The target was the regulatory protein Spx from Bacillota. Its binding site was a largely helical surface of mixed nonpolar and charged side chains.

Target sequence: MELIGYKKCSTCKNIEKLLDQKGLDYHYREIDKETPSVAELKDLHKRSGLDIQKFFNSSGMVYRELNLKDKLKDMDLEEKYKLLASNGMLIKRPILVSKDQVLVGPQVKKFLLGE

Starting antibody Fv: VH: QVQLVQSGAEVKKPGASVKVSCKAFGYTSLAYLMHWVRQAPGQGLEWVGWIFMPLPWTNYAQKFQGRVTMTRDTSISTAYMELSRLRSDDTAVYYCARADLENPFRFIWGQGTMVTVSS VL: DIQMTQSPSSVSASVGDRVTIACRASESVGDLLNWYQQRPGKAPQLLIYADSTLDSGVPSRFSGSGSGTDFTLTINSLQPEDFATYYCQQLDTAPKTFGGGTKLEIK

A model of the two together, with the target as the first chain:
Amino acid sequence: MELIGYKKCSTCKNIEKLLDQKGLDYHYREIDKETPSVAELKDLHKRSGLDIQKFFNSSGMVYRELNLKDKLKDMDLEEKYKLLASNGMLIKRPILVSKDQVLVGPQVKKFLLGE
Amino acid sequence: QVQLVQSGAEVKKPGASVKVSCKAFGYTSLAYLMHWVRQAPGQGLEWVGWIFMPLPWTNYAQKFQGRVTMTRDTSISTAYMELSRLRSDDTAVYYCARADLENPFRFIWGQGTMVTVSS
Amino acid sequence: DIQMTQSPSSVSASVGDRVTIACRASESVGDLLNWYQQRPGKAPQLLIYADSTLDSGVPSRFSGSGSGTDFTLTINSLQPEDFATYYCQQLDTAPKTFGGGTKLEIK
């Protein structure tokens, strides 16, 4: 499994603790240092089955500063992937990638706690 | 430990243009806003605008709309601010500033570029 | 635009004094307010960001407080090196406006 997160994100830290407590092996990937490429984001998005909007960190300062609430309405899907790949702090975290599925944000904790 | 280094002082005549550069060192990510701020001699700080480095979206203060153009070259981590149709009251020190990605309010400032507009 | 009103515009004080500088926003900026120190001939330097967080290497005699529209920079036990001009800046809404500055002079 791969956990994509941000070291100063409390949610990501809690997920690391849950994975360790369950004895699960995972590779940690820092979203800001190893930002997913456009090709990776397409794959993650397809495998998640989520609306692309769920991949945006809408509570983040960059999201608000760029006025993405309004600008995203006029962007096509390829432009959204390029934007997410351009700034890792725009990407919703944590992301848990396994063989079978891609879980984003609140789904990760729900999966680890509830099955 | 991001460091911002700006281009040198410039002397211009009224009606000319000036282009100031600001290069970022010690950080590998280009996913940020570069802000520009100016200060006329003996005056306070005035926000000019910002550029989003990856997708060169810009936001200019209304006062500078139509005279300022912000650009960048991501291959050398450099932002530019160009001000056209210069007037004597554009004489100021021009600063670039960017925020730390880990803390988006913790700004680091360039050393400033003095632009003097005189006949 | 959000107007930032800084008071006083200048203050004279002695070494060891406690100095208070106020900054008022025309509308709420939450806690998105920075304080800068600018010495003559130098670039502004960050003192406090996001209302009350002291930047690395800034002496603990500096503190920030407030929220919404009313913010205060406090310098306890003023030192000779604190002679400078101080600016607030709101970071909530573009244009990212500054206060008019407060010049701190030593008596």

All structures and binding effects here were estimated by computation, and only experiments could confirm them. Numbering is sequential along each chain; residues without a heavy-chain or light-chain label belong to the target.

In trial 1, heavy-chain W50→H scored far below the starting design, which was the first baseline. The tryptophan, in CDR-H2, had hydrogen-bonded to E65 and rested against L66. Histidine can also donate a hydrogen bond but offers less nonpolar surface, which may be why no reliable binding arrangement emerged.

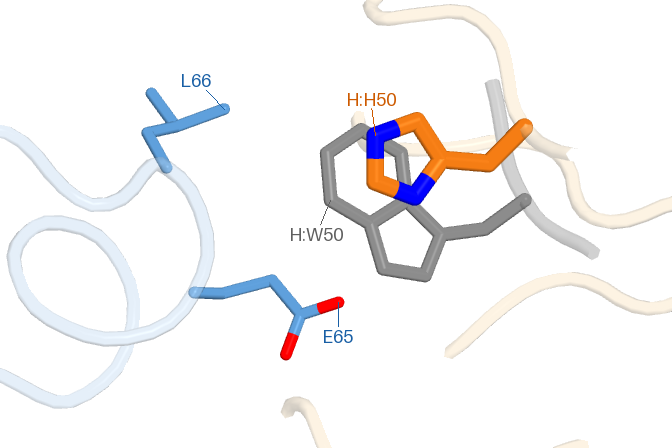
Heavy-chain W50→H beside E65 and L66, with the old side chain gray, the new one orange and target residues blue. These views use one predicted model apiece and draw its polar contacts as dashes; the text counts only contacts that most of the models share.

In trial 2, heavy-chain W50→V was predicted to impair binding greatly, and the complex was again uncertain. Valine is nonpolar but lacks both tryptophan's reach and its hydrogen-bond donor.

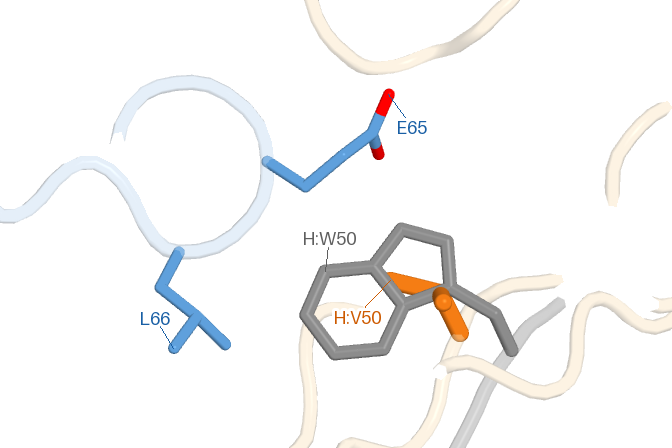
Heavy-chain W50→V beside E65 and L66.

Trial 3, heavy-chain F52→W, scored below the baseline. This CDR-H2 phenylalanine had lain against L66 and L83. A larger ring may have crowded them, although the model could not place the variant reliably.

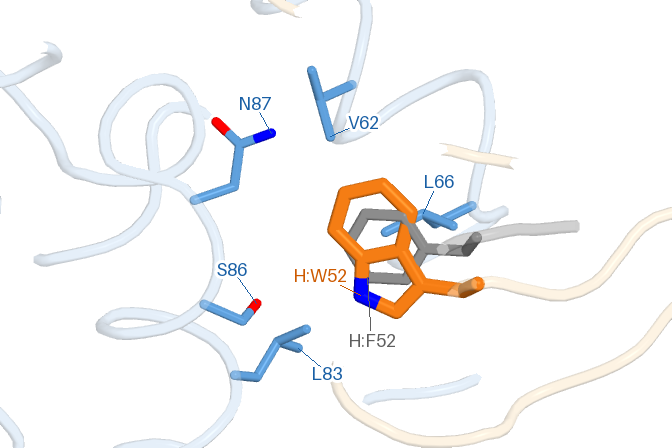
Heavy-chain F52→W among V62, L66, L83, S86 and N87.

Trial 4 combined heavy-chain L33→G, L55→I and L101→T, and was far less likely to bind, by the model. The leucines, one in each heavy-chain CDR, had respectively touched E65, touched L83 and grazed M89. Trimming or reshaping them may have loosened the fit, but no dependable structure resulted, and no single mutation could be blamed.

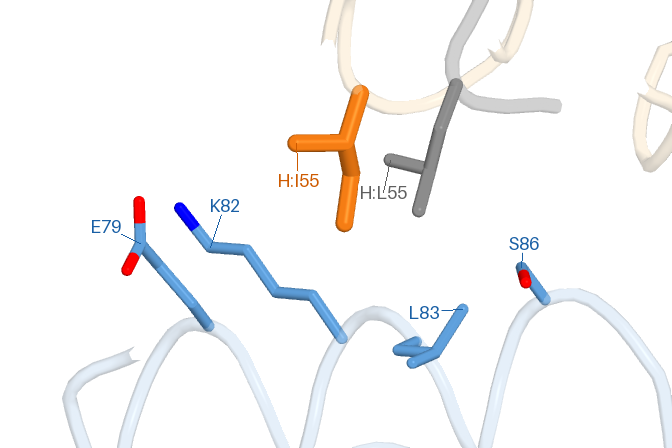
Heavy-chain L55→I near E79, K82, L83 and S86.

In trial 5, heavy-chain P104→L scored far above the baseline and was carried forward. The CDR-H3 proline had contacted only M61, whereas leucine reached M61, V62 and E65. Heavy-chain L101 also settled against V62 and N87. This broader packing apparently outweighed the loss of a salt bridge from heavy-chain E102 to K8 and a contact from heavy-chain L33 to E65.

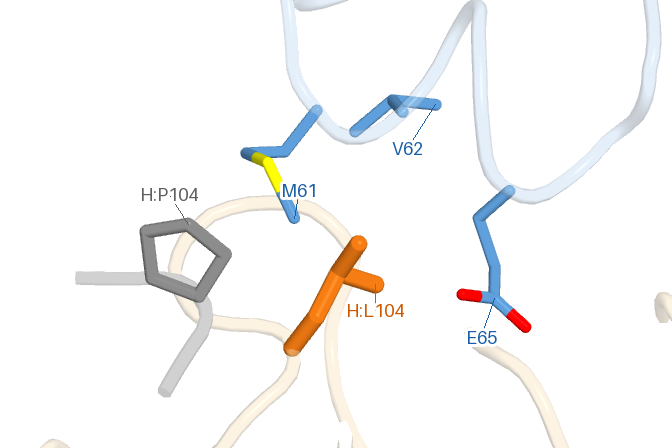
Heavy-chain P104→L beside M61, V62 and E65.

Trial 6, heavy-chain W57→L, scored about level with the baseline and was not adopted. The CDR-H2 tryptophan had spanned L66, L68, K71, M75 and L83, of which leucine kept only M75. Other shifts, including a new backbone hydrogen bond between heavy-chain T58 and K71, may have compensated.

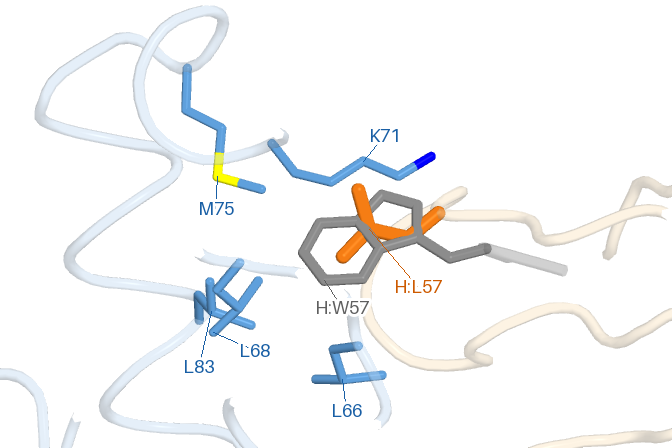
Heavy-chain W57→L among L66, L68, K71, M75 and L83.

Trial 7 joined heavy-chain F52→L, W57→L and E102→S, a set that was predicted to improve binding and became the baseline. Heavy-chain L52 retained L66 but lost L83, heavy-chain L57 lay against K71 and M75, and heavy-chain L55 gained E79. The serine only brushed N87, but it replaced a glutamate that had sat near the likewise negative D32. Relief of that repulsion was a plausible benefit, though this mutation was never tested alone.

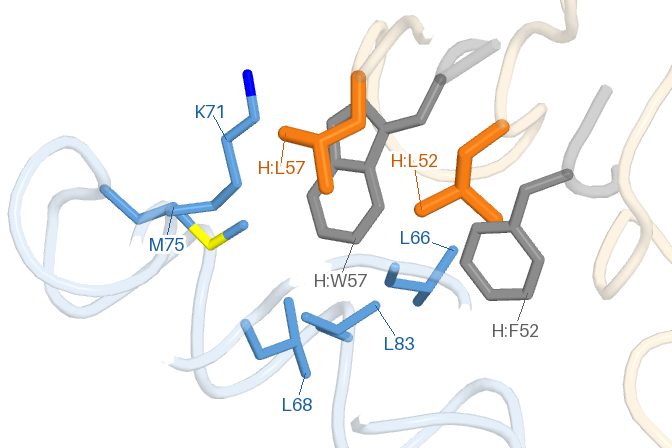
Heavy-chain W57→L and F52→L among L66, L68, K71, M75 and L83.

In trial 8, heavy-chain P54→L scored above the baseline and was kept. The CDR-H2 proline had contacted S86; leucine instead met L83, probably a better partner for a nonpolar side chain. A backbone hydrogen bond also appeared between heavy-chain L101 and N87.

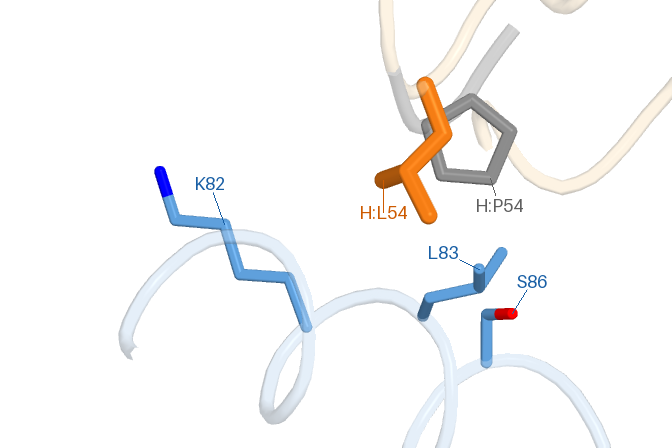
Heavy-chain P54→L beside K82, L83 and S86.

Trial 9, light-chain K96→I, left the antibody less likely to bind, by the model. The CDR-L3 lysine had formed a salt bridge with E65, while isoleucine found no consistent partner. Heavy-chain W50 also lost its hydrogen bond to E65. New contacts elsewhere apparently could not repay the cost of depriving that carboxylate of its polar partners.

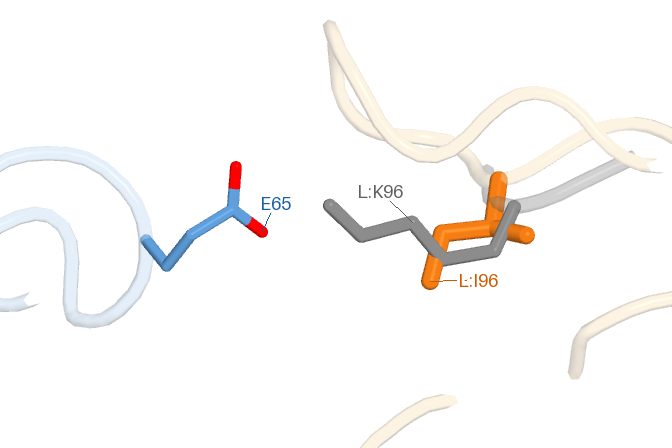
Light-chain K96→I beside E65.

In trial 10, light-chain L32→F left predicted binding essentially unchanged, and the baseline stood. Both side chains reached M61 from CDR-L1, so the aromatic ring seemed to add little.

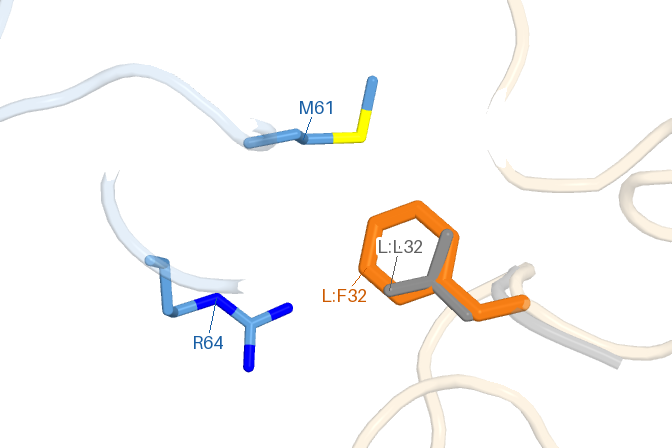
Light-chain L32→F near M61 and R64.

Trial 11 combined heavy-chain A31→S, L54→E and L55→R, and scored far below the baseline. Serine hydrogen-bonded to the backbone of S86, which alanine had only grazed. However, the leucines had together covered M75, E79 and L83, whereas glutamate scarcely reached S86 and arginine scarcely reached E79, forming no salt bridge. Lost nonpolar packing was the likely cause, though the mutations were not separated.

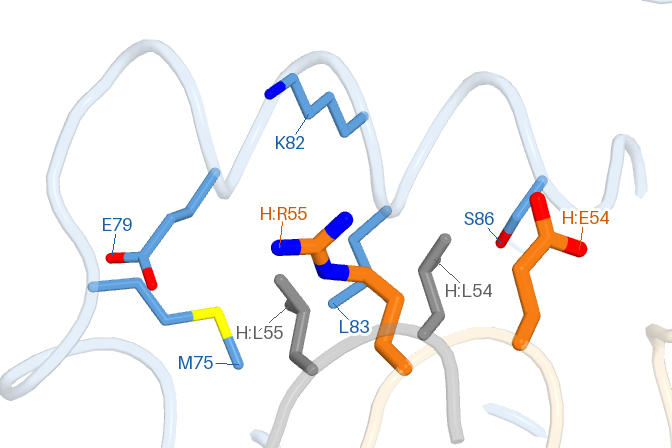
Heavy-chain L55→R and L54→E near M75, E79, K82, L83 and S86.

Trial 12, heavy-chain L57→V, scored on a par with the baseline and was not retained. The shorter valine kept the contact with K71 and gave up M75, suggesting that the latter contact was dispensable.

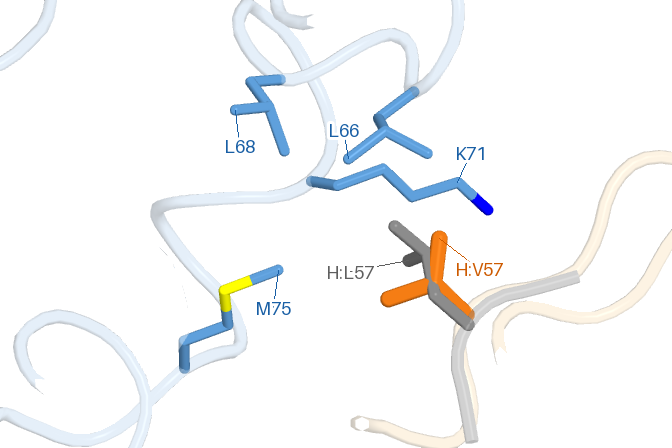
Heavy-chain L57→V among L66, L68, K71 and M75.

In trial 13, heavy-chain L57→D was predicted to impair binding. Aspartate exchanged leucine's packing against K71 and M75 for a salt bridge with K71. Stripping water from a charged group is costly, and in these partly nonpolar surroundings the ion pair probably did not cover that cost.

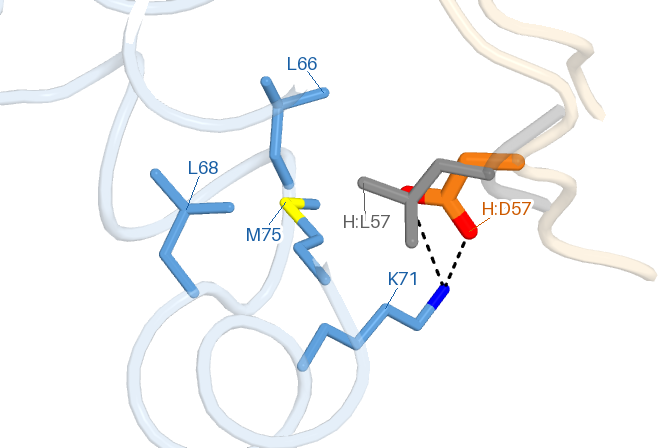
Heavy-chain L57→D among L66, L68, K71 and M75.

Trial 14 brought together heavy-chain W50→K, L57→D and T58→E, and scored far below the baseline. Lysine formed a salt bridge with E65 and hydrogen-bonded to its backbone, but lost tryptophan's contact with L66. Aspartate again paired with K71, which glutamate, like the threonine before it, only skimmed. As a group, the added charges seemed a poor substitute for nonpolar contact.

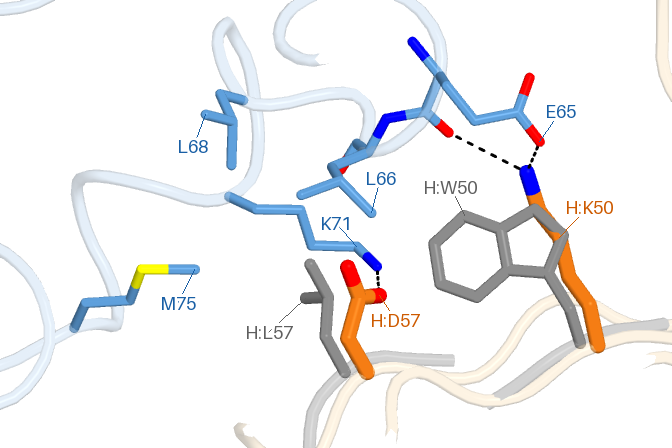
Heavy-chain L57→D and W50→K near E65, L66, L68, K71 and M75.

The best design overall was that of trial 8, carrying heavy-chain F52→L, P54→L, W57→L, E102→S and P104→L. It scored far above the start, and its interface was predicted with confidence.

Final antibody Fv: VH: QVQLVQSGAEVKKPGASVKVSCKAFGYTSLAYLMHWVRQAPGQGLEWVGWILMLLPLTNYAQKFQGRVTMTRDTSISTAYMELSRLRSDDTAVYYCARADLSNLFRFIWGQGTMVTVSS VL: DIQMTQSPSSVSASVGDRVTIACRASESVGDLLNWYQQRPGKAPQLLIYADSTLDSGVPSRFSGSGSGTDFTLTINSLQPEDFATYYCQQLDTAPKTFGGGTKLEIK

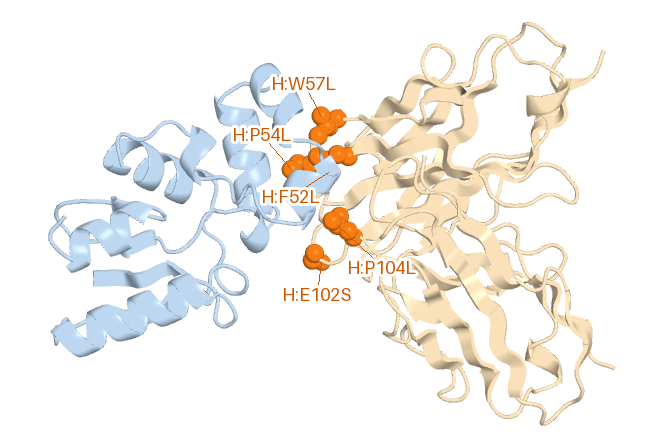
The final complex, with the target pale blue, the antibody pale orange and side chains that differ from the start as orange spheres.

Against this target, the predictions favored broad nonpolar packing around a few polar anchors. At E65, they preferred heavy-chain W50, which supplied a hydrogen bond while covering L66, and the positive charge of light-chain K96. Light-chain D92 paired with R64 but was never varied. Leucine outscored proline at heavy-chain 104, against M61 and V62, and at heavy-chain 54, against L83, with heavy-chain L55, L101 and F105 extending the packing. Heavy-chain 57 and light-chain 32 tolerated nonpolar side chains of different sizes. The predictions disfavored shrinking heavy-chain 50, enlarging heavy-chain 52 to tryptophan, removing the lysine partner of E65, and placing charges on the nonpolar face of CDR-H2, even where they formed salt bridges.